A binder for this site on a bacterial STAS domain-containing protein had to cover aromatic and aliphatic side chains exposed on helices while accommodating the charged and polar groups around them.

Target sequence: MNAAQKVILKKIGEKQDIIKIQFSSAPLKNQQHRYLAAALSKCFNNSYFRIILDLTHIDEPSYPFIATIIEASAKVRSRDGDIKIVNASDIAKQIIASFNSYSYLNISNRDEN

Starting antibody Fv: VH: EVQLQQSGAELVKAGASVKLSCPASGLDFDRGLTHWVKQRPEQGLEWIGRIIPKLGYAKFDPKFQGKATITADTSSNTAYLQLSSLTSEDTAVYYCARSYTFTLGYWGQGTTLTVSS VL: DIQMTQSSSSFSVSLGDRVTITCKATEDISNFLAWYQQKPGSAPRLLISGASKLETGVPSRFSGSGSGKDYTLSITSLQTEDVATYYCQQYFNTPLTFGGGTKLEIK

Predicted starting complex, target first:
């Protein structure tokens, strides 16, 4: 599987100004944050700061993965954007909630395309 | 103020089981993970595992698989560590800890377990 | 599993010394490294997270540095209350693992 197939970036929304980041399959746990960081860097370098992060294939996120989300969330808010997390499993939601900064993250309880 | 008030010292015979408790206060018990850490005399710290209390979902270091069971009771804000088939290798201080952010920021006072032959 | 090695199990130190404690991981842990202080009869106390971020209430004479696999804890102008055992711990991946500890003893 090549790198282009591990993370999928889709433009969505009426103005095509939202990027949905999806994982095509479950990455190795020690690689999760690297794939996310690369996808986010690509979004930011192309001036996209409204992001939907789809966790369908990230059942148990690693600590580096969560740290990457928190850091990116601060950056997008400084640019009047947001990161919305969708399709998180119950395990993923609770691991993320274990951080005292959970309220800084926008997590949806519903599926979104 | 966060407090983890661990149960008192235990003296238990080899072959038996023991259940240690870690009631917590001053925090939202359902929004964090509780970890258990072992410290043998003159030895370092060993992570046993952790539990997601709201889900009752625990994960362990493979070295403790079959030895340790971690549970939680969200109605009493208490986590438990059960150790089975005790041997002298289980004589140690056992800490519970809560992670806020990425690290073990809140620790209980420790429970000393002594396993006698 | 990621193993953490603290090469020195103890140091003999004098008050006012600069002390440096080292910690080496078997894999690149990308600064997902914490330092804890433990005094006899007490639980560990978190000092540093993220390899270099000083926790609230920790004196500024403590600092952390390093990257990749190699990390250090430094104490400038050692005080009597700094006599303790210091542990590093990686939180890059489970199982979480600690170094063997480095004990500071007064000469």
């Amino acid at each position: 599987m090549n790198a282009a197939q591990k993370v999928i970036l889709k433009k969505i929304g009426e103005k095509q100004d939202i990027i949905k980041i999806q994982f095509s399959s479950a990455p190795l746990k020690n690689q999760q944050h690297r794939y996310l960081a690369a996808a986010l860097s690509k979004c930011f370098n192309n001036s996209y700061f409204r992001i939907i992060l789809d966790l369908t294939h990230i059942d148990e996120p690693s600590y580096p993965f969560i740290a990457t989300i928190i850091e990116a969330s601060a950056k997008v808010r400084s640019r009047d954007g947001d990161i919305k997390i969708v399709n998180a499993s119950d395990i993923a939601k609770q691991i993320i909630a274990s951080f005292n900064s959970y309220s800084y993250l926008n997590i949806s309880n519903r599926d979104e395309n | 103020e966060v407090q983890l008030q661990q149960s008192g010292a235990e003296l238990v015979k080899a072959g038996a089981s023991v259940k240690l408790s870690c009631p917590a206060s001053g925090l939202d018990f359902d929004r964090g993970l509780t970890h258990w850490v072992k410290q043998r005399p003159e030895q370092g710290l060993e992570w046993i595992g952790r539990i997601i209390p709201k889900l009752g979902y625990a994960k362990f270091d493979p070295k403790f698989q079959g030895k340790a069971t971690i549970t939680a009771d969200t109605s009493s804000n208490t986590a438990y560590l059960q150790l089975s088939s005790l041997t002298s290798e289980d004589t140690a201080v056992y800490y519970c800890a809560r992670s806020y952010t990425f690290t073990l920021g809140y620790w209980g006072q420790g429970t000393t377990l002594t396993v006698s032959s | 599993d990621i193993q953490m090695t603290q090469s020195s199990s103890s140091f003999s130190v004098s008050l006012g010394d600069r002390v440096t404690i080292t910690c080496k991981a078997t894999e690149d842990i990308s600064n997902f490294l914490a330092w804890y202080q433990q005094k006899p009869g007490s639980a560990p106390r978190l000092l540093i997270s993220g390899a270099s971020k000083l926790e609230t209430g920790v004196p500024s004479r403590f600092s952390g540095s390093g990257s990749g696999k190699d990390y250090t804890l430094s104490i400038t102008s050692l005080q009597t209350e700094d006599v303790a055992t210091y542990y590093c711990q990686q939180y890059f991946n489970t199982p979480l693992t600690f170094g063997g500890g480095t004990k500071l003893e007064i000469k």

All structures and binding effects described here were inferred by computation, not observed. Numbering is sequential along each chain and follows no antibody scheme. A script chose the mutations and applied them to the best design so far, called the template.

The first design carried heavy-chain R31Y/K54F/S99D. Arg31 had rested against target Tyr102 and Lys54 against target Gln94, while Ser99 had grazed target Ser98. Predicted binding to the target after these mutations: greatly reduced. No reliable pose emerged, so the loss of two positive charges, the new acid and the added bulk could not be told apart as causes.

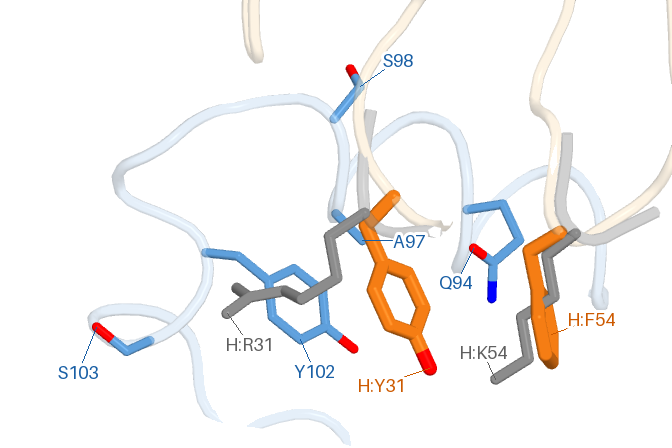
Heavy-chain R31Y/K54F overlaid on the template pose near target Gln94 and Tyr102, with old side chains gray, new ones orange and target residues blue. Here and below, any dashes link polar atoms that lie close in one sampled model; the text counts only contacts that most of the models share.

Heavy-chain Y57H/F102I came with light-chain F92W. On the target, Tyr57 had contacted Ile91; Phe102 had covered Tyr63, Ile66, Ala67 and Phe99; and Phe92 had met Asn30, His33 and Pro64. With these mutations, recognition was expected to deteriorate severely. The antibody could not be placed with confidence. Altering three aromatic contacts together may have spoiled the fit.

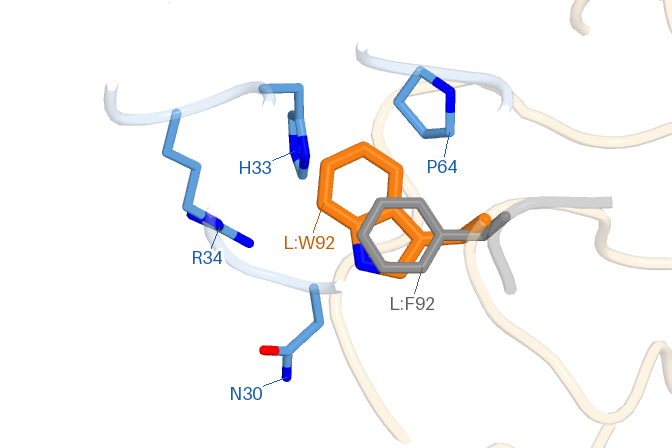
Light-chain F92W beside target Asn30, His33, Arg34 and Pro64.

Heavy-chain L33T replaced a leucine that had lain against target Ser98. Modelled binding with L33T worsened sharply. The new contacts could not be established, but this lone mutation suggested a need for leucine's particular nonpolar shape, which the shorter, polar threonine lacks.

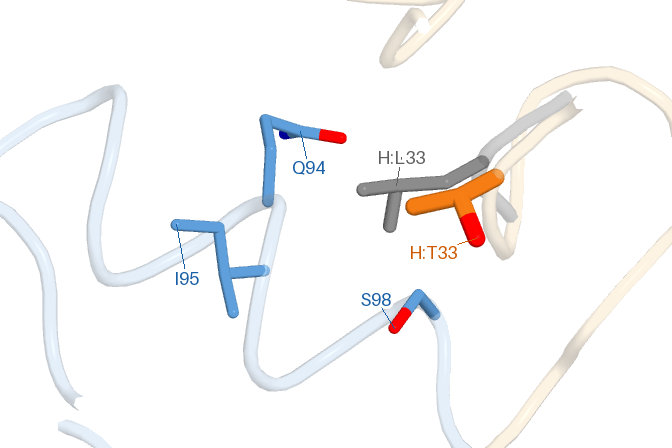
Heavy-chain L33T overlaid on the template pose near target Gln94, Ile95 and Ser98.

Heavy-chain D30T/S99F changed residues that had only brushed target Gln94 and Ser98, respectively. Predicted binding after this pair: essentially unchanged, so the template stayed. Thr30 remained marginal, while the new ring met target Tyr63, Ser98 and Phe99. The heavy-chain Gly32 backbone gained a hydrogen bond to target Gln94, and heavy-chain Leu33 reached target Gln94 and Ile95. However, heavy-chain Leu55 lost its packing against target Gln94, as did heavy-chain Phe102 against target Tyr63 and Ala67. Gains and losses plausibly cancelled.

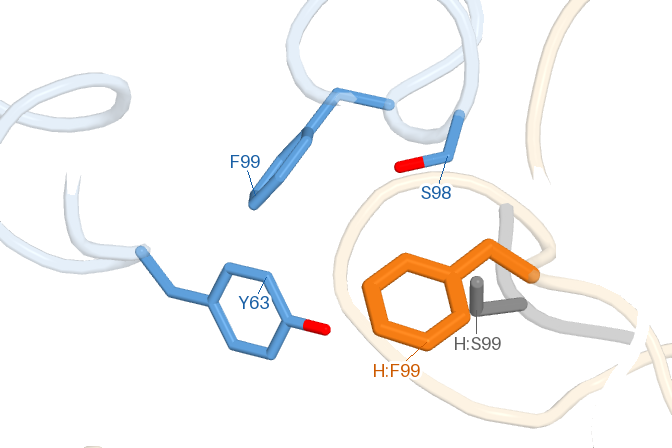
Heavy-chain S99F beside target Tyr63, Ser98 and Phe99.

The next design carried heavy-chain R50K/I52P/F102W. Arg50 had formed a salt bridge with target Glu60, Ile52 had contacted target Gln94 and Ile95, and Phe102 had occupied the hydrophobic patch around target Tyr63. With these mutations, recognition was predicted to deteriorate greatly. No dependable complex was obtained. A shorter cation, a backbone-restricting proline or a larger ring could each have been responsible.

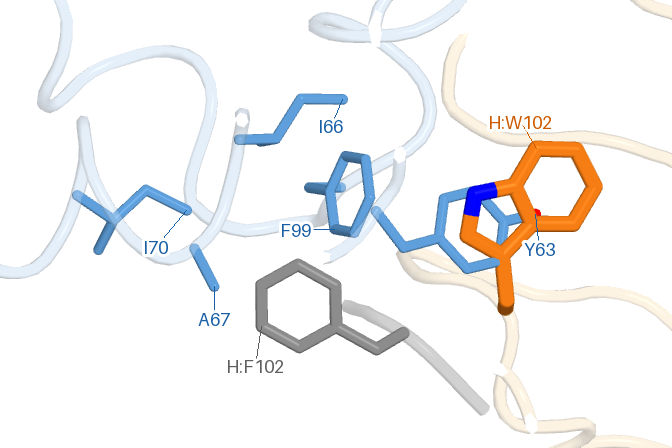
Heavy-chain F102W overlaid on the template pose near target Tyr63, Ile66, Ala67 and Phe99.

Heavy-chain Y57N/T101G shrank a CDR-H2 tyrosine lying against target Ile91 and a CDR-H3 threonine skimming target Phe99. Computed binding with Y57N/T101G improved, and this design became the template. Asn57 still contacted target Ile91, and Gly101 lightly touched target Ser98 and Phe99. Such similar contacts did not explain the gain, and neither mutation was tested alone.

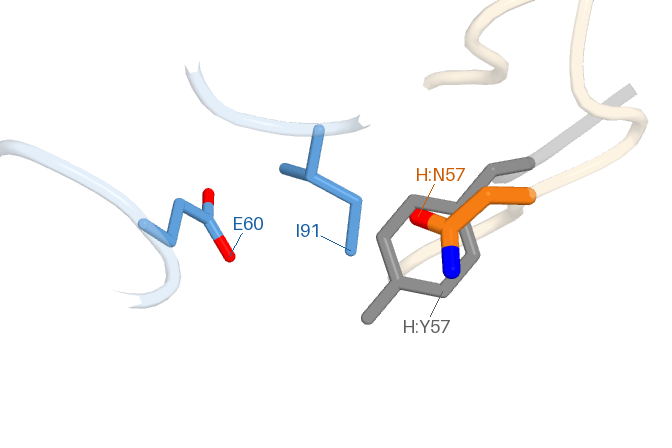
Heavy-chain Y57N beside target Glu60 and Ile91.

Heavy-chain L33V/I52Y/F102L followed. In the new template, Leu33 had lightly touched target Tyr63, Gln94, Ile95 and Ser98, Ile52 had leaned on target Gln94, and Phe102 had kept its hydrophobic patch. Predicted binding after these mutations: greatly reduced. The pose was uncertain, but all three replacements were largely hydrophobic, suggesting that shape mattered as well.

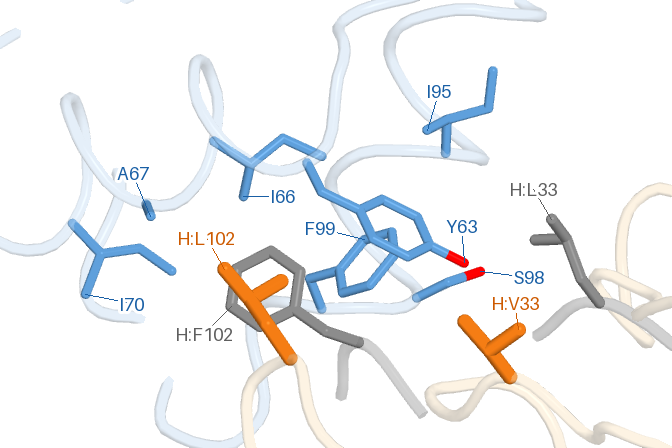
Heavy-chain L33V/F102L near target Tyr63, Ile66, Ala67, Ser98 and Phe99.

Heavy-chain R31S/L33M altered two CDR-H1 residues, the arginine against target Tyr102 and the leucine loosely touching target Ser98 and its surroundings. With this pair, recognition was expected to deteriorate steeply. No trustworthy placement resulted. Unbranched methionine may have mimicked leucine poorly, although removing the arginine could also have contributed.

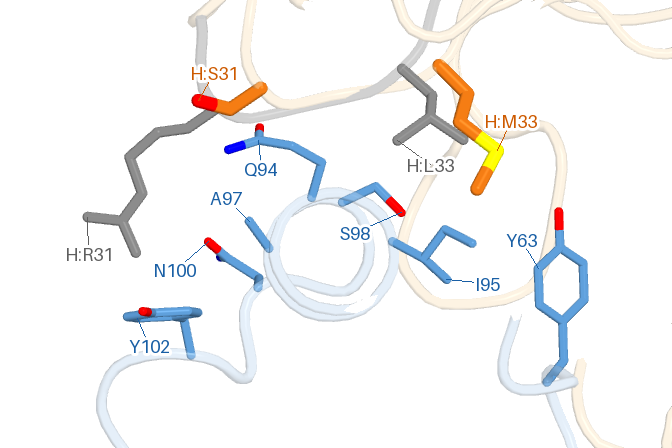
Heavy-chain R31S/L33M near target Tyr63, Gln94, Ser98 and Tyr102.

Light-chain Y91W enlarged a CDR-L3 ring that had rested on target Tyr63. Modelled binding with Y91W improved, and the mutation joined the template. Trp91 contacted both Tyr63 and Phe99 of the target, probably because the broader indole could span the two rings. Light-chain Leu96 also gained packing against target Tyr63, as did heavy-chain Ile52 against target Ile95, and heavy-chain Arg31 gained a hydrogen bond to the target Ala97 backbone.

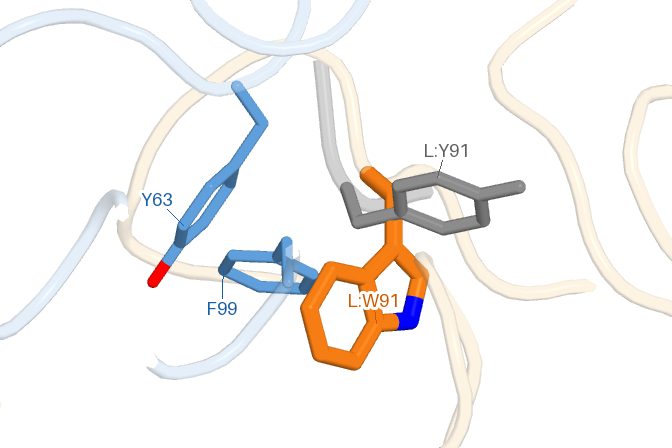
Light-chain Y91W beside target Tyr63 and Phe99.

Heavy-chain L33R was combined with light-chain F32R/L96I. Leu33 had by now settled against target Tyr63 and Phe99, Phe32 had covered target Pro64 and Ala67, and Leu96 had met target Tyr63. Predicted binding after these mutations: sharply reduced. The model gave no reliable arrangement. The cost of burying two charges against nonpolar surface was a plausible cause, though no mutation was isolated.

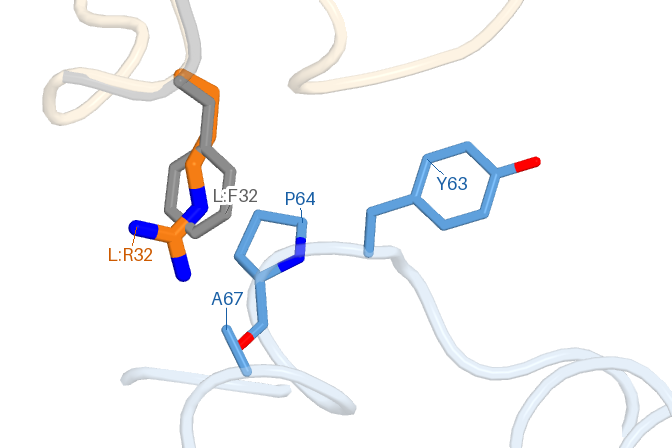
Light-chain F32R overlaid on the template pose near target Tyr63, Pro64 and Ala67.

Heavy-chain R31Y, made alone, replaced an arginine that had hydrogen-bonded to the backbone of target Ala97 and Asn100. With this mutation, recognition was predicted to deteriorate. Tyr31 lay against target Gln94 and made neither bond. A rigid ring probably suited this stretch of backbone less well than a long, flexible hydrogen-bond donor.

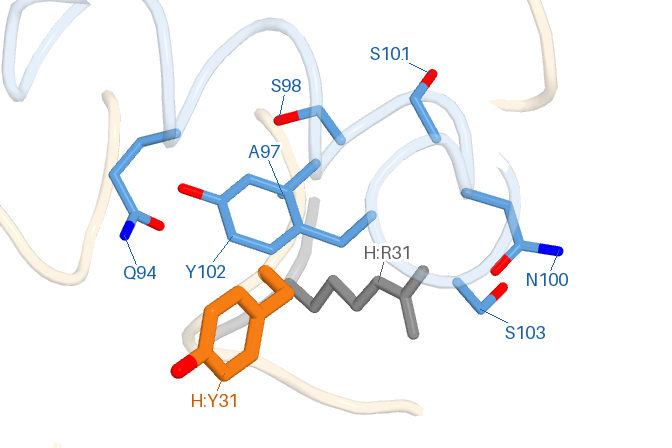
Heavy-chain R31Y near target Gln94, Ala97, Asn100 and Tyr102.

Heavy-chain D30T/S99N came with light-chain N93S. Asp30 had grazed target Gln94 and Asn93 had grazed target Lys29, while Ser99 had lacked a stable contact. Computed binding with these mutations improved, and all three entered the template. Asn99 hydrogen-bonded to the target Ser98 backbone, Thr30 stayed marginal, and Ser93 made no lasting contact. Heavy-chain Arg31 lost its bond to target Ala97. The longer reach of the Asn99 amide may have helped, but its contribution was not isolated.

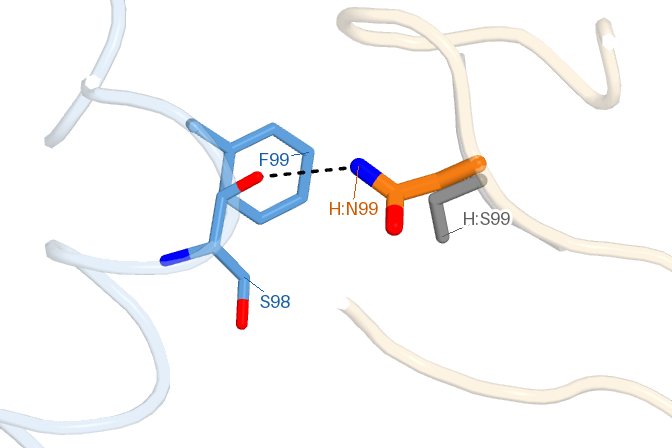
Heavy-chain S99N beside target Ser98 and Phe99.

Light-chain F92Y added a hydroxyl to a ring that had contacted target His33 and Pro64. Predicted binding after F92Y: about the same, and the template was kept. Tyr92 had the same partners, suggesting that the ring did the work.

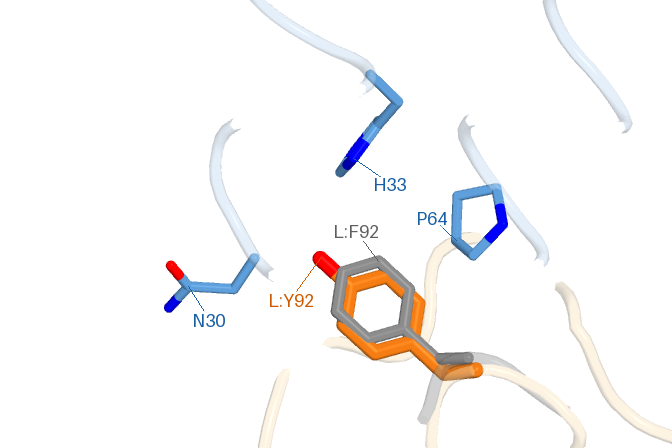
Light-chain F92Y beside target Asn30, His33 and Pro64.

Light-chain E55Q/F92Y repeated that mutation and neutralized Glu55, a CDR-L2 residue with no persistent target contact. With this pair, recognition was expected to continue largely unaltered, and neither was carried forward. Tyr92 again met target His33 and Pro64, while Gln55 apparently lay too far away to matter.

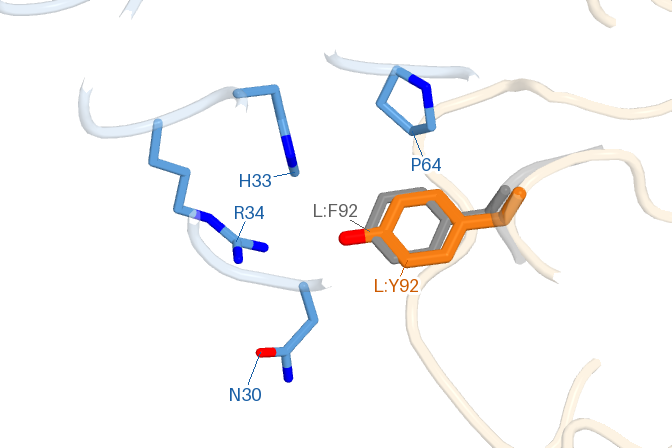
Light-chain F92Y near target Asn30, His33, Arg34 and Pro64.

Light-chain K53T/E55Q/F92Y additionally replaced Lys53, which had also lacked a regular partner on the target. Modelled binding with these mutations held, leaving the template as it was. Thr53 and Gln55 stayed unengaged. Tyr92 kept its packing and added a hydrogen bond to target Arg34, which perhaps only replaced bonds to water.

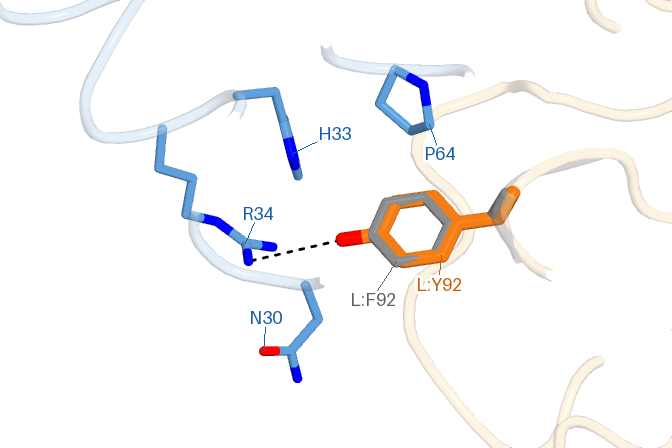
Light-chain F92Y with target Asn30, His33, Arg34 and Pro64.

Heavy-chain R31Y/K54F/G101F introduced three aromatic rings. Arg31 had been skimming target Ala97, Ser98 and Asn100, Lys54 had rested on target Gln94, and Gly101 had brushed target Phe99 and Tyr102. Predicted binding after these mutations: reduced. Tyr31 met target Ala97 and Phe54 met target Gln94, but Phe101 scarcely reached target Phe99. Heavy-chain Phe102 gained contact with target Ile70, while heavy-chain Leu55 lost target Asp90. Exchanging two flexible cations for rings may have suited this polar edge poorly.

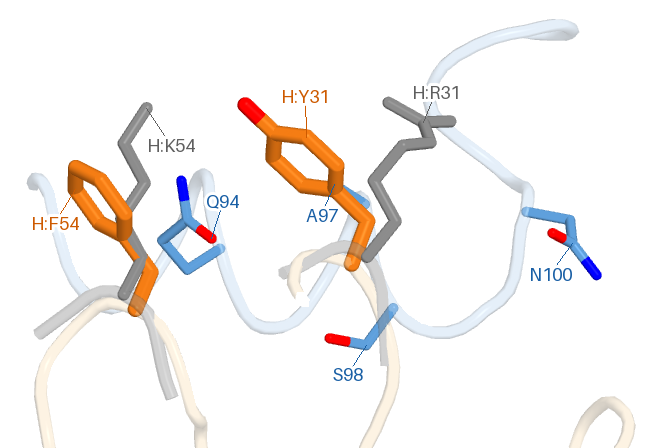
Heavy-chain R31Y/K54F near target Gln94, Ala97, Ser98 and Asn100.

The best design overall carried heavy-chain D30T/Y57N/S99N/T101G and light-chain Y91W/N93S. It had a confidently modelled interface and was predicted to bind far better than the starting antibody.

Final sequence: VH: EVQLQQSGAELVKAGASVKLSCPASGLDFTRGLTHWVKQRPEQGLEWIGRIIPKLGNAKFDPKFQGKATITADTSSNTAYLQLSSLTSEDTAVYYCARNYGFTLGYWGQGTTLTVSS VL: DIQMTQSSSSFSVSLGDRVTITCKATEDISNFLAWYQQKPGSAPRLLISGASKLETGVPSRFSGSGSGKDYTLSITSLQTEDVATYYCQQWFSTPLTFGGGTKLEIK

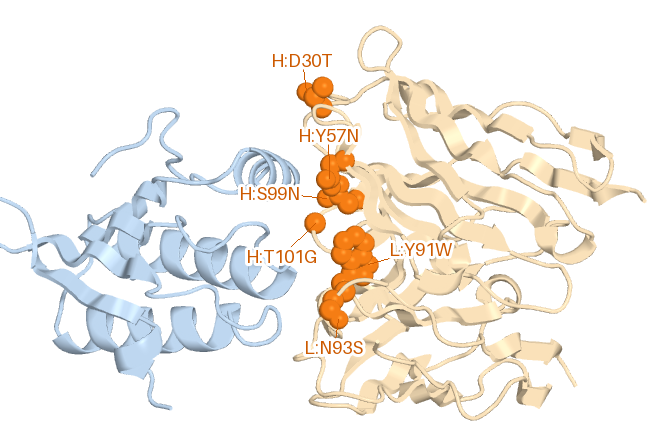
The whole final complex, with the target pale blue, the binder pale orange and side chains that differ from the start as orange spheres.

The predictions favored closely fitted nonpolar side chains around target Tyr63 and Phe99: leucine at heavy-chain 33, phenylalanine at heavy-chain 102, tryptophan at light-chain 91 and leucine at light-chain 96. Light-chain Phe32 and either phenylalanine or tyrosine at light-chain 92 covered target Pro64, while heavy-chain Ile52 and Leu55 lined the helix bearing target Gln94. Among the polar contacts, heavy-chain Arg50 and Lys59 paired with target Glu60, although Lys59 also lay near the like charge of target Lys29, and heavy-chain Asn99 reached the target Ser98 backbone. Smaller residues at heavy-chain 57 and 101 were favored as a pair.

The predictions disfavored tyrosine in place of heavy-chain Arg31 and every design that replaced heavy-chain Leu33, Ile52 or Phe102, although the latter two were never changed alone. The design that put arginines against the hydrophobic patch also fared poorly, and mutations outside the interface in CDR-L2 brought no predicted benefit.